# Side-chain replacements in a nanobody designed against ClpS

The target is the ATP-dependent Clp protease adaptor ClpS from an Acidobacteriota bacterium, and the binder is a 112-residue nanobody.

Target sequence: MSSAVVLPELGEEVFEGEEFRDEKEKLYYVILLNDEDHTYDYVIEMLVDLFGFDEGKAYDHTVEVDKKGHSRLVTLPLAQAERKRDQIHAYGADWRLERSQGAMAALVEPVE

Starting nanobody: EVQLVESGGGLVQAGGSLRLSCVASGITDGLITMAWYRQPPGNERDWVATIMVLRKKYADSVKGRFTVSRDNAKNTLYLQMNSLEPEDTATYYCWDDDRDIWGQGTLVTVSS

Predicted structure:
């Protein structure tokens, strides 16, 4: 058995309102998708820059994307989740790789 | 609760400079993605600048004249505005992208 890596599922960042609110906003995952056109260093830098993760958390998400094909980065209300997705899509190509021609992809999916 | 309060607006001659501040109170997790917007009289809010953990971005109309910065120890966002033009007249708003929270605005009037 050459390698079976069971990676811990990384925690989700959730915006929480004050305890006195009677209503709860519908929440969405921001999910980063794998590709072969970005290095680990690119993904770590992007996650630090856009999400404020420390390097360890960014690395753990990077490993999860690499190994599972995707990673749930945070949980946010719809507008915030869409802005984070758009920021990922606008982050640009990986200068370290000539084959990289653009940013990574992300999805926004409702929490159920 | 988190609140954003802008200050530093006022009346200034064309060619002059102003420094706007935005103090964030009630912050427990620090600031990640913050932005400045402006709303000219009778118009919609326009994006001015965004600051992330590692990167800054500017609207073409202010590039080279405005500088966004922050002091994380004080949870304060700054906008240094140089070479002001009458077209820069607007109410300037601070925005926390991750929390989707706006400040109340500070008025900048640039006279010719």
């Amino acid at each position: 058995m050459s390698s079976a890596v069971v990676l811990p599922e990384l925690g989700e960042e959730v915006f929480e309102g004050e305890e006195f609110r009677d209503e709860k906003e519908k929440l969405y995952y921001v999910i980063l998708l794998n590709d072969e056109d970005h290095t680990y260093d690119y993904v770590i830098e992007m996650l630090v820059d856009l999400f404020g993760f420390d390097e360890g958390k960014a690395y753990d998400h990077t490993v999860e994307v690499d190994k599972k094909g995707h990673s749930r980065l945070v949980t946010l209300p719809l507008a915030q989740a869409e802005r984070k997705r758009d920021q990922i899509h606008a982050y640009g190509a990986d200068w370290r790789l000539e084959r990289s021609q653009g940013a990574m992809a992300a999805l926004v999916e409702p929490v159920e | 609760e988190v609140q954003l309060v802008e200050s530093g607006g006022g009346l200034v001659q064309a060619g002059g400079s102003l420094r706007l501040s935005c103090v964030a109170s009630g912050i427990t997790d620090g600031l990640i993605t913050m932005a400045w917007y402006r709303q000219p009289p009778g118009n919609e809010r326009d994006w001015v600048a965004t600051i992330m953990v590692l990167r800054k971005k500017y609207a073409d109309s202010v590039k080279g004249r405005f500088t966004v910065s922050r002091d994380n120890a004080k949870n304060t966002l700054y906008l240094q505005m140089n070479s002001l033009e009458p077209e820069d007249t607007a109410t300037y708003y601070c925005w926390d992208d991750d929390r989707d929270i706006w400040g109340q605005g500070t008025l900048v009037t640039v006279s010719s």

The site on ClpS is mostly helical. One stretch carries the acidic E45 and D49 and the hydrophobic V48, L50 and F51, followed by G52 in a loop. Another carries the basic R83 and K84, along with Q80, Q87, A90 and Y91.

Every structure and binding effect described here is computed, not measured. Numbering is sequential along each chain and follows no antibody scheme. Each mutant alters the running best, which is initially the starting nanobody.

## 1. L54M

Methionine replaces the binder's L54 in CDR2, whose contacts are unknown because the starting design cannot be placed reliably on ClpS. The mutant comes out behind in the prediction. Its placement is also uncertain, so no contact explains the result.

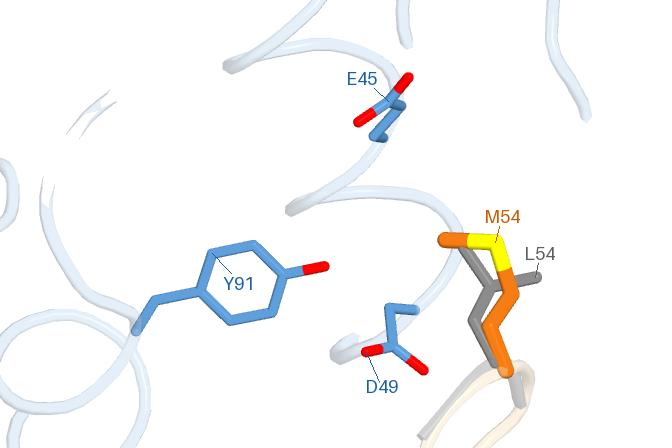
L54M with target E45, D49 and Y91, showing the old side chain in gray, the new in orange and target residues in blue. Dashes in these pictures mark polar contacts in a single prediction; some don't hold up in repeat predictions, and the text doesn't count them.

## 2. I32R and R99L

The binder's I32 in CDR1 becomes arginine and R99 in CDR3 becomes leucine, with no known partners for either old residue. In the prediction, the pair comes out behind the start. There is still no dependable pose, and the two effects cannot be separated.

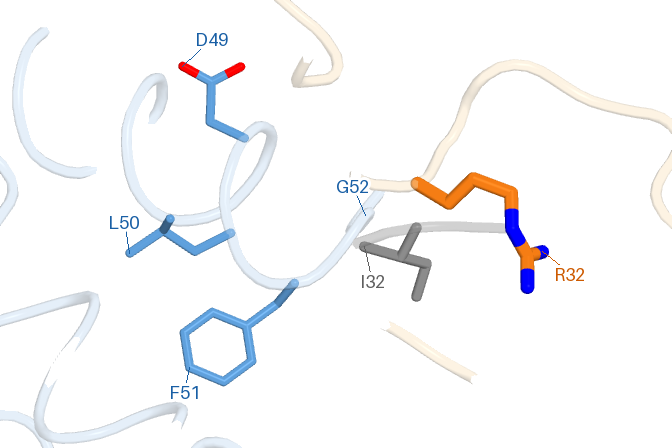
I32R with target D49, L50, F51 and G52.

## 3. R55H and R99H

Histidines replace the binder's R55 in CDR2 and R99 in CDR3, neither of which has assignable contacts. This mutant comes out ahead in the prediction and becomes the running best. A pose emerges in which H55 lies against target E45 and D49 and hydrogen-bonds to both, while H99 grazes target Q80. Shorter, largely neutral side chains may suit the site better, though neither replacement can be credited alone.

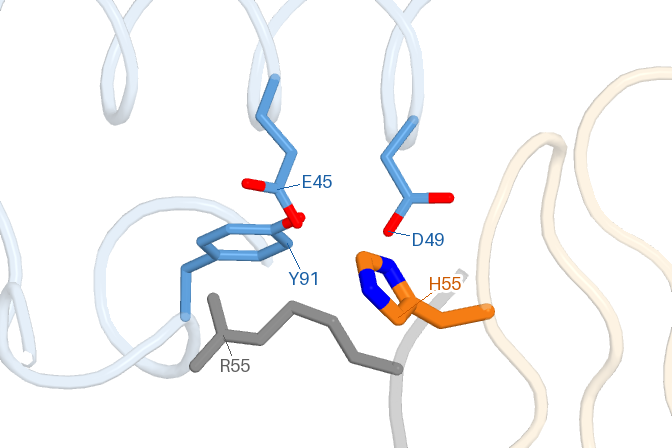
R55H with target E45, D49 and Y91.

## 4. L54R

Arginine replaces the binder's L54, which now rests against target E45, V48 and D49 and bonds to D49 through its backbone. The prediction puts the mutant far behind, and the pose becomes unreliable. Despite the nearby acids, a compact hydrophobic side chain seems to fit better than a long, charged one.

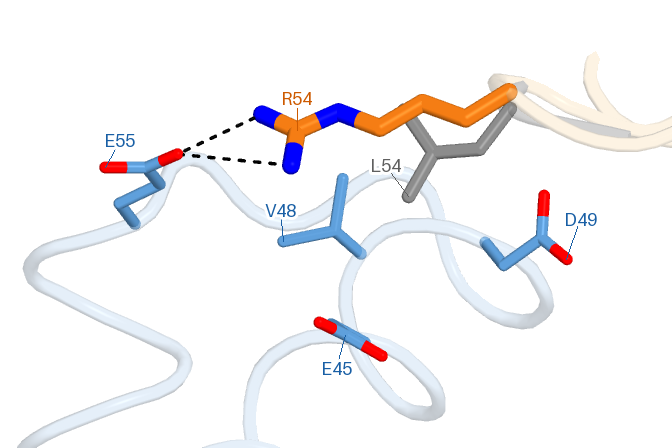
L54R with target E45, V48, D49 and E55.

## 5. D100E

The binder's D100 in CDR3, which forms a salt bridge with target R83, is lengthened to glutamate. The mutant comes out behind in the prediction and has no trustworthy placement. Since the charge is unchanged, the reach of the acid probably matters.

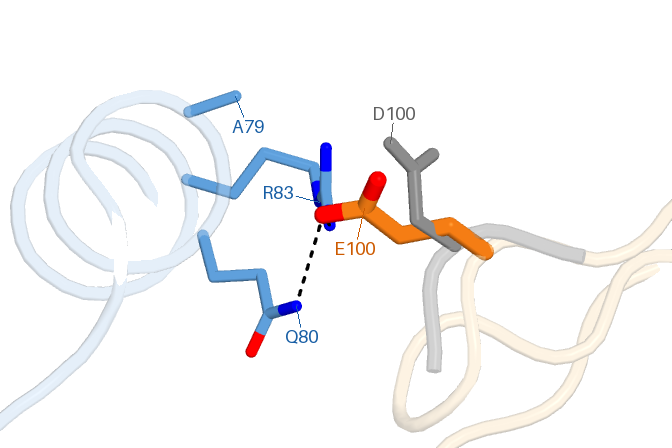
D100E with target A79, Q80 and R83.

## 6. H55S

Serine replaces the binder's H55, which touches and hydrogen-bonds to target E45 and D49. Coming out ahead in the prediction, this mutant becomes the running best. S55 bonds to D49 through both side chain and backbone. Binder L54 loses touch with target E45, and binder T33 gains a hydrogen bond to target K84. A small hydroxyl may satisfy D49 without crowding the loop.

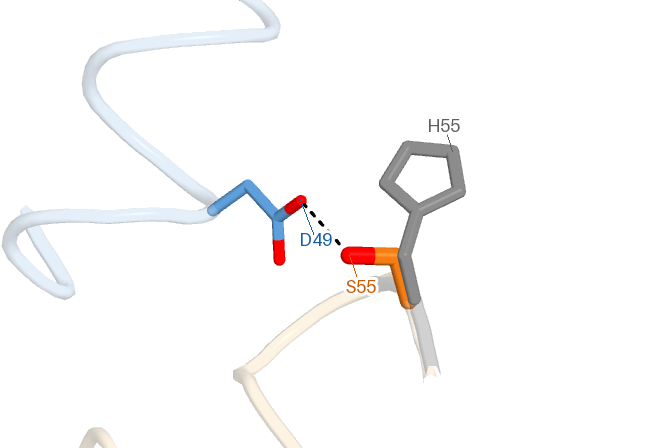
H55S with target D49, the old binder laid onto the new pose.

## 7. V53N

The binder's V53 in CDR2, which sits against target V48 and D49 and bonds to D49 through its backbone, becomes asparagine. The result falls behind in the prediction. N53 keeps the D49 contacts but trades packing against V48 for a hydrogen bond to that residue's backbone. The new bond may not repay the cost of taking an amide out of water.

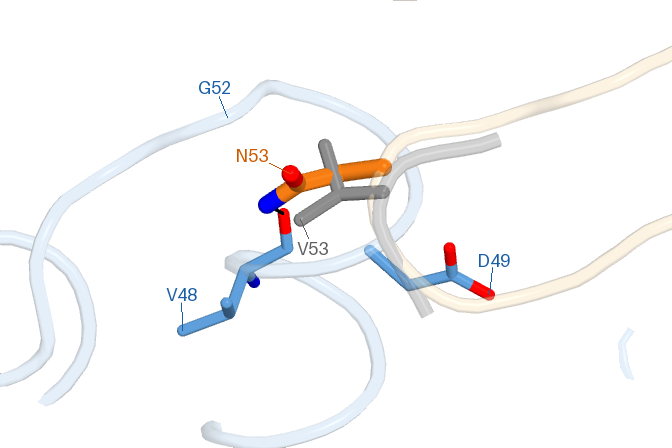
V53N with target V48, D49 and G52.

## 8. I32W

Tryptophan replaces the binder's I32, which lies against target F51 and G52. This mutant comes out far behind in the prediction. W32 touches the same residues, so the contacts do not explain the loss, although the large ring may be hard to accommodate.

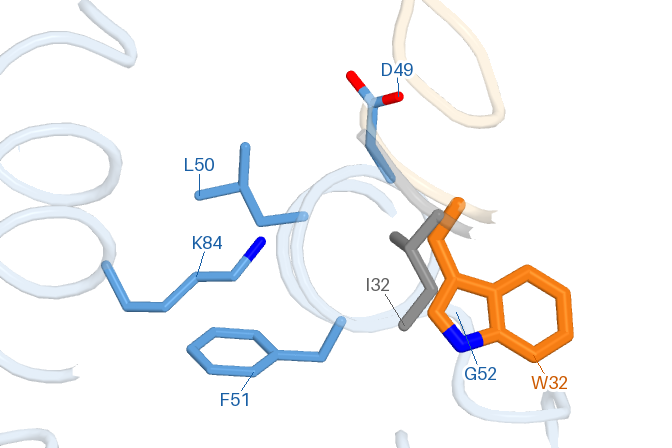
I32W with target D49, L50, F51, G52 and K84.

## 9. W95Q

The binder's W95 in CDR3, which leans on target R83, becomes glutamine. The prediction places the mutant ahead, making it the running best. Q95 only brushes R83, but binder T33 now meets target Q87, binder D98 hydrogen-bonds to Q87, and binder H99 settles against target Q80. In exchange, binder I32 leaves target G52, T33 loses its bond to target K84, and binder D97 stops packing against R83. Removing the bulky ring plausibly lets the loops sit better along this helix.

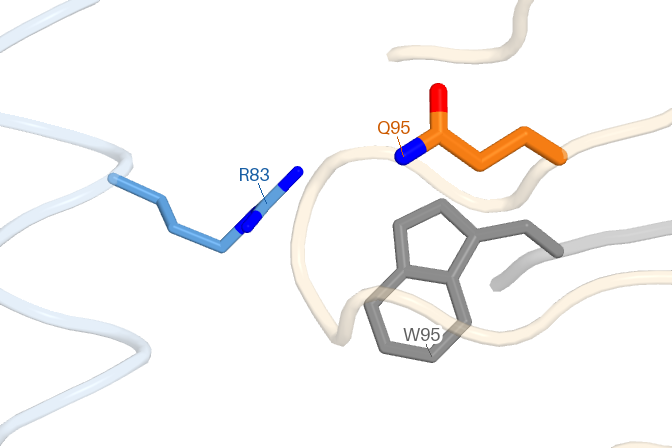
W95Q with target R83.

## 10. M52I and D97F

Isoleucine replaces the binder's M52 in CDR2, and phenylalanine replaces D97 in CDR3. M52 contacts target D49 and L50, while D97 makes a salt bridge and a backbone hydrogen bond to target R83 and also bonds to target Q87. The pair comes out far behind in the prediction, with no reliable pose. Branching at 52, bulk at 97 or both could be responsible.

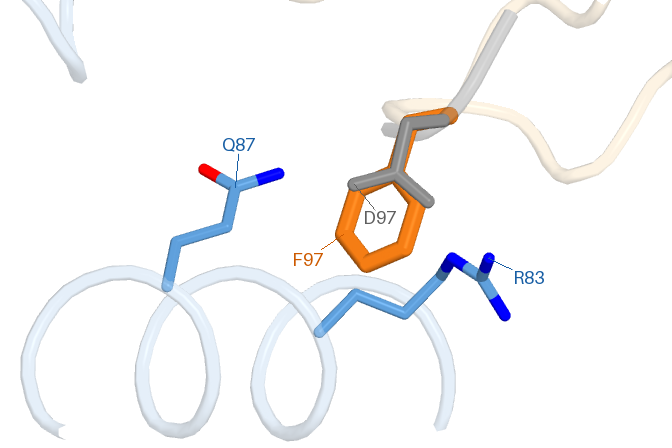
D97F with target R83 and Q87, the mutant laid onto the earlier design's pose.

## 11. L54Y and H99T

The binder's L54, against target V48 and D49, becomes tyrosine, and its H99, against target Q80, becomes threonine. In the prediction, this mutant lands far behind. Y54 keeps leucine's contacts, reaches target E45 and hydrogen-bonds to target E55, while T99 has no lasting partner. Binder I32, T33 and M52 lose their packing against target F51, Q87 and L50, respectively. These losses may outweigh the local gains, but cannot be assigned to either replacement alone.

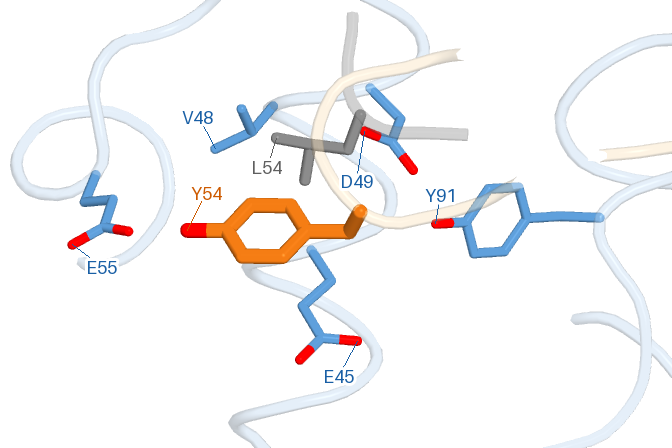
L54Y with target E45, V48, D49, E55 and Y91.

## 12. L54R

Arginine again replaces the binder's L54, which contacts target V48 and D49, now in a design carrying S55 and Q95. The mutant comes out far behind in the prediction. R54 retains only the backbone bond to D49, and the pose shifts, reversing the contact changes elsewhere that accompany W95Q. Leucine's packing appears to help hold the whole binder in position.

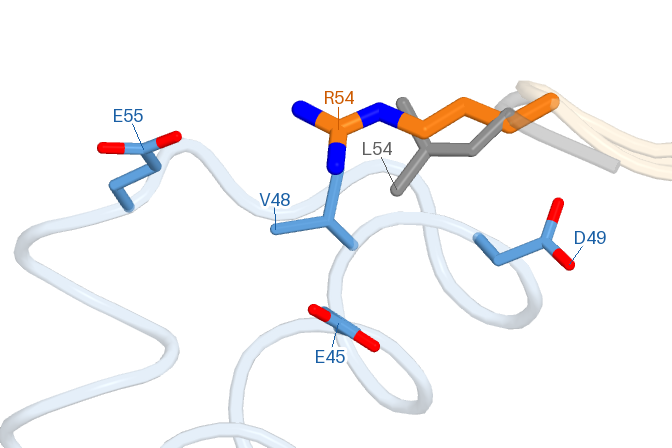
L54R with target E45, V48, D49 and E55.

## 13. D98Y

Tyrosine replaces the binder's D98 in CDR3, which forms a salt bridge with target K84 and a hydrogen bond with target Q87. The prediction leaves this mutant behind the running best. Y98 lies against target L76 and K84 in a shifted pose, where binder H99 and D100 lose packing while binder M52 and D97 gain some. Aromatic contact seems a poor substitute for the acid's polar bonds.

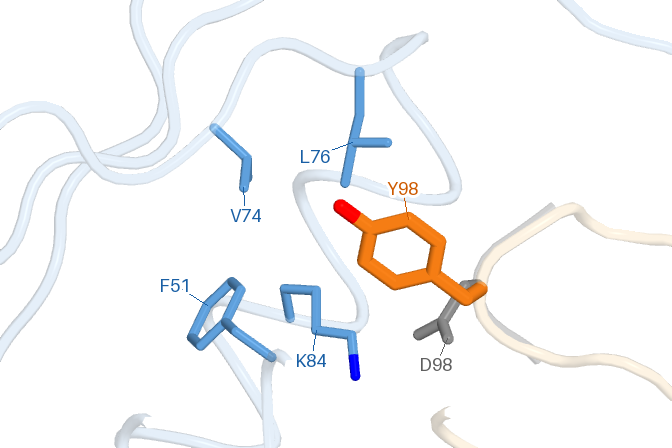
D98Y with target F51, V74, L76 and K84, the old binder laid onto the new pose.

## 14. D97Q

The binder's D97, partner to target R83 and Q87, becomes glutamine. The mutant comes out about level in the prediction and is not carried forward. Q97 keeps the hydrogen bond to Q87 but loses the salt bridge and backbone bond to R83. Binder D98 gains a backbone bond to R83 and packing against target K84, which may compensate.

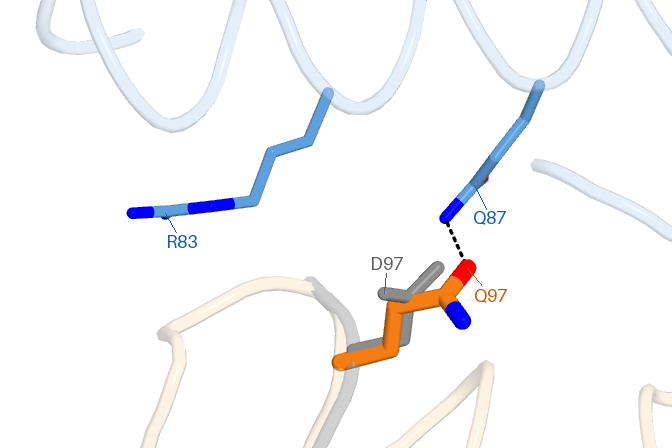
D97Q with target R83 and Q87.

## 15. S55R

The binder's S55, hydrogen-bonded to target D49, reverts to arginine. This replacement comes out behind in the prediction. R55 forms a salt bridge with target E45, lies against target D49 and Y91, and hydrogen-bonds to Y91. However, the side-chain bond to D49 disappears, and binder T33 leaves target Q87. As with histidine, a larger residue may reach more partners while seating the binder less well.

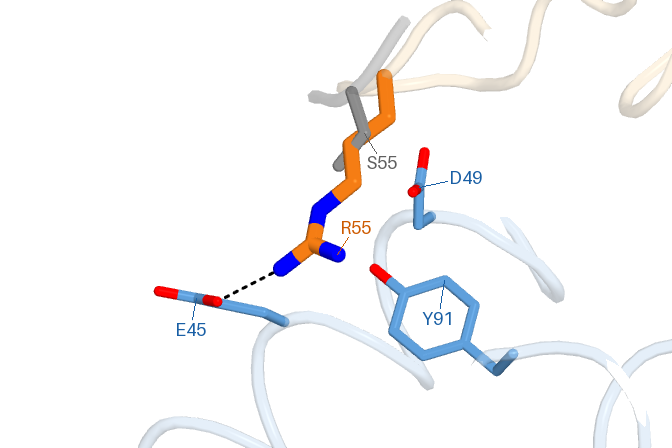
S55R with target E45, D49 and Y91.

## 16. V53M

Methionine replaces the binder's V53, which touches target V48 and D49. The two designs are roughly even in the prediction, so valine stays. M53 keeps the backbone bonds and packing with D49 but loses V48. Asparagine also gives up that packing, which suggests that its setback owes more to polarity.

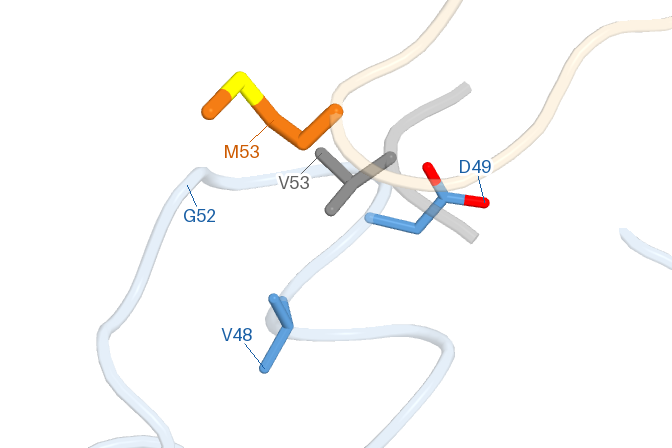
V53M with target V48, D49 and G52.

## 17. M52K

The binder's M52, lying against target D49 and L50, becomes lysine. The prediction puts this mutant far behind. K52 touches the same residues without forming a salt bridge to D49, and binder T33 loses contact with target Q87. A likely cost is placing an unpaired charge beside hydrophobic L50.

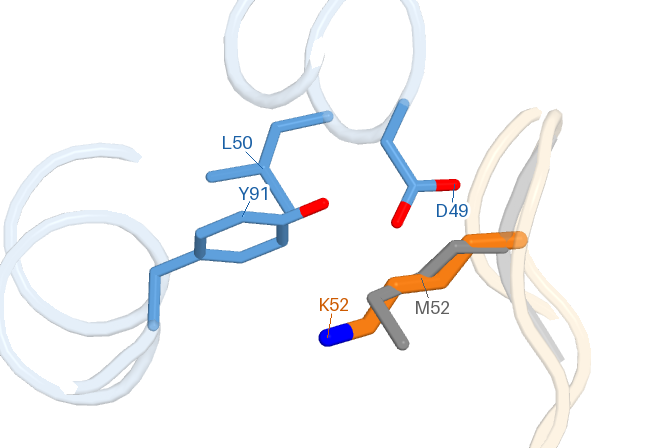
M52K with target D49, L50 and Y91.

## 18. T33N and D100R

Asparagine replaces the binder's T33 in CDR1, which rests on target Q87, and arginine replaces D100, which packs and forms a salt bridge with target R83. Together they come out behind in the prediction. N33 hydrogen-bonds to Q87 and the backbone of target L50, while R100 still touches R83, bringing like charges together. Repulsion is a plausible cause, although the effect of N33 is not isolated.

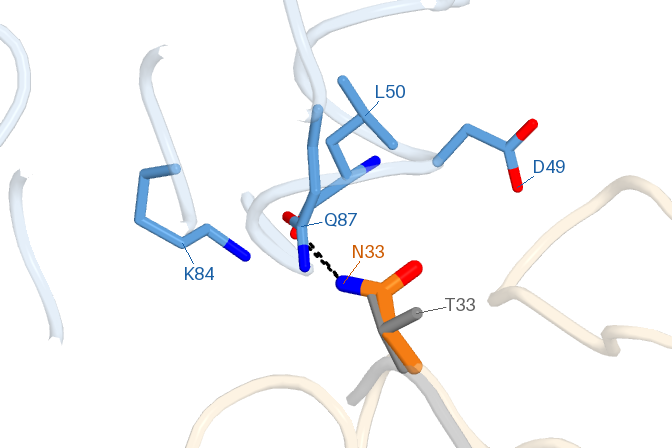
T33N with target D49, L50, K84 and Q87.

## The final design and what ClpS wants from a binder

The overall best is mutant 9, which differs from the start by R55S, W95Q and R99H. It comes out far ahead of the start in the prediction, with moderate confidence in its modelled interface.

Final nanobody: EVQLVESGGGLVQAGGSLRLSCVASGITDGLITMAWYRQPPGNERDWVATIMVLSKKYADSVKGRFTVSRDNAKNTLYLQMNSLEPEDTATYYCQDDDHDIWGQGTLVTVSS

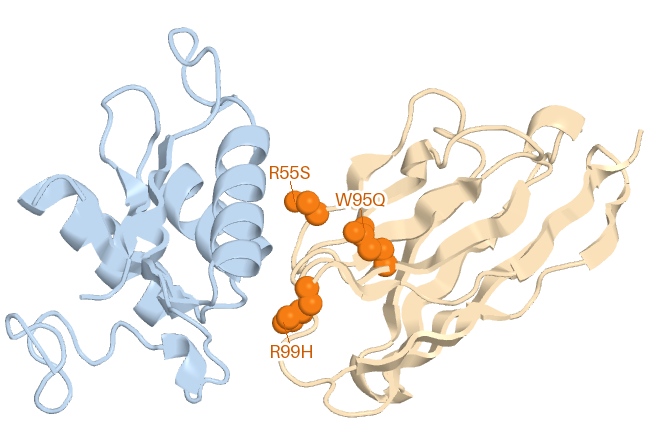
The final complex, with ClpS in pale blue, the binder in pale orange and side chains that differ from the start as orange spheres.

CDR2 carries one side of the modelled interface. The backbone of binder residues 53 to 55 hydrogen-bonds to target D49, and binder K57 bonds to the backbone of target A90. Despite the acidic surface, the predictions favor uncharged binder residues around D49: methionine at 52, valine or methionine at 53, leucine at 54 and a small serine at 55. In CDR1, they favor isoleucine over tryptophan at 32, against target L50 and F51, while binder T33 meets target Q87.

CDR3 carries the other side. The predictions favor aspartate at binder positions 98 and 100, paired with target K84 and R83, respectively, and glutamine over tryptophan at 95. Position 97 accepts aspartate or glutamine, both bonding to target Q87. Binder H99 rests on target Q80, though its contribution is never tested alone.

The predictions argue against positive charge at binder positions 52, 54 and 55, asparagine at 53, large aromatic rings at 32, 95 and 98, and a longer acid at 100. Overall, they favor side chains that let the loops fit together against the site over those that merely add contacts of their own.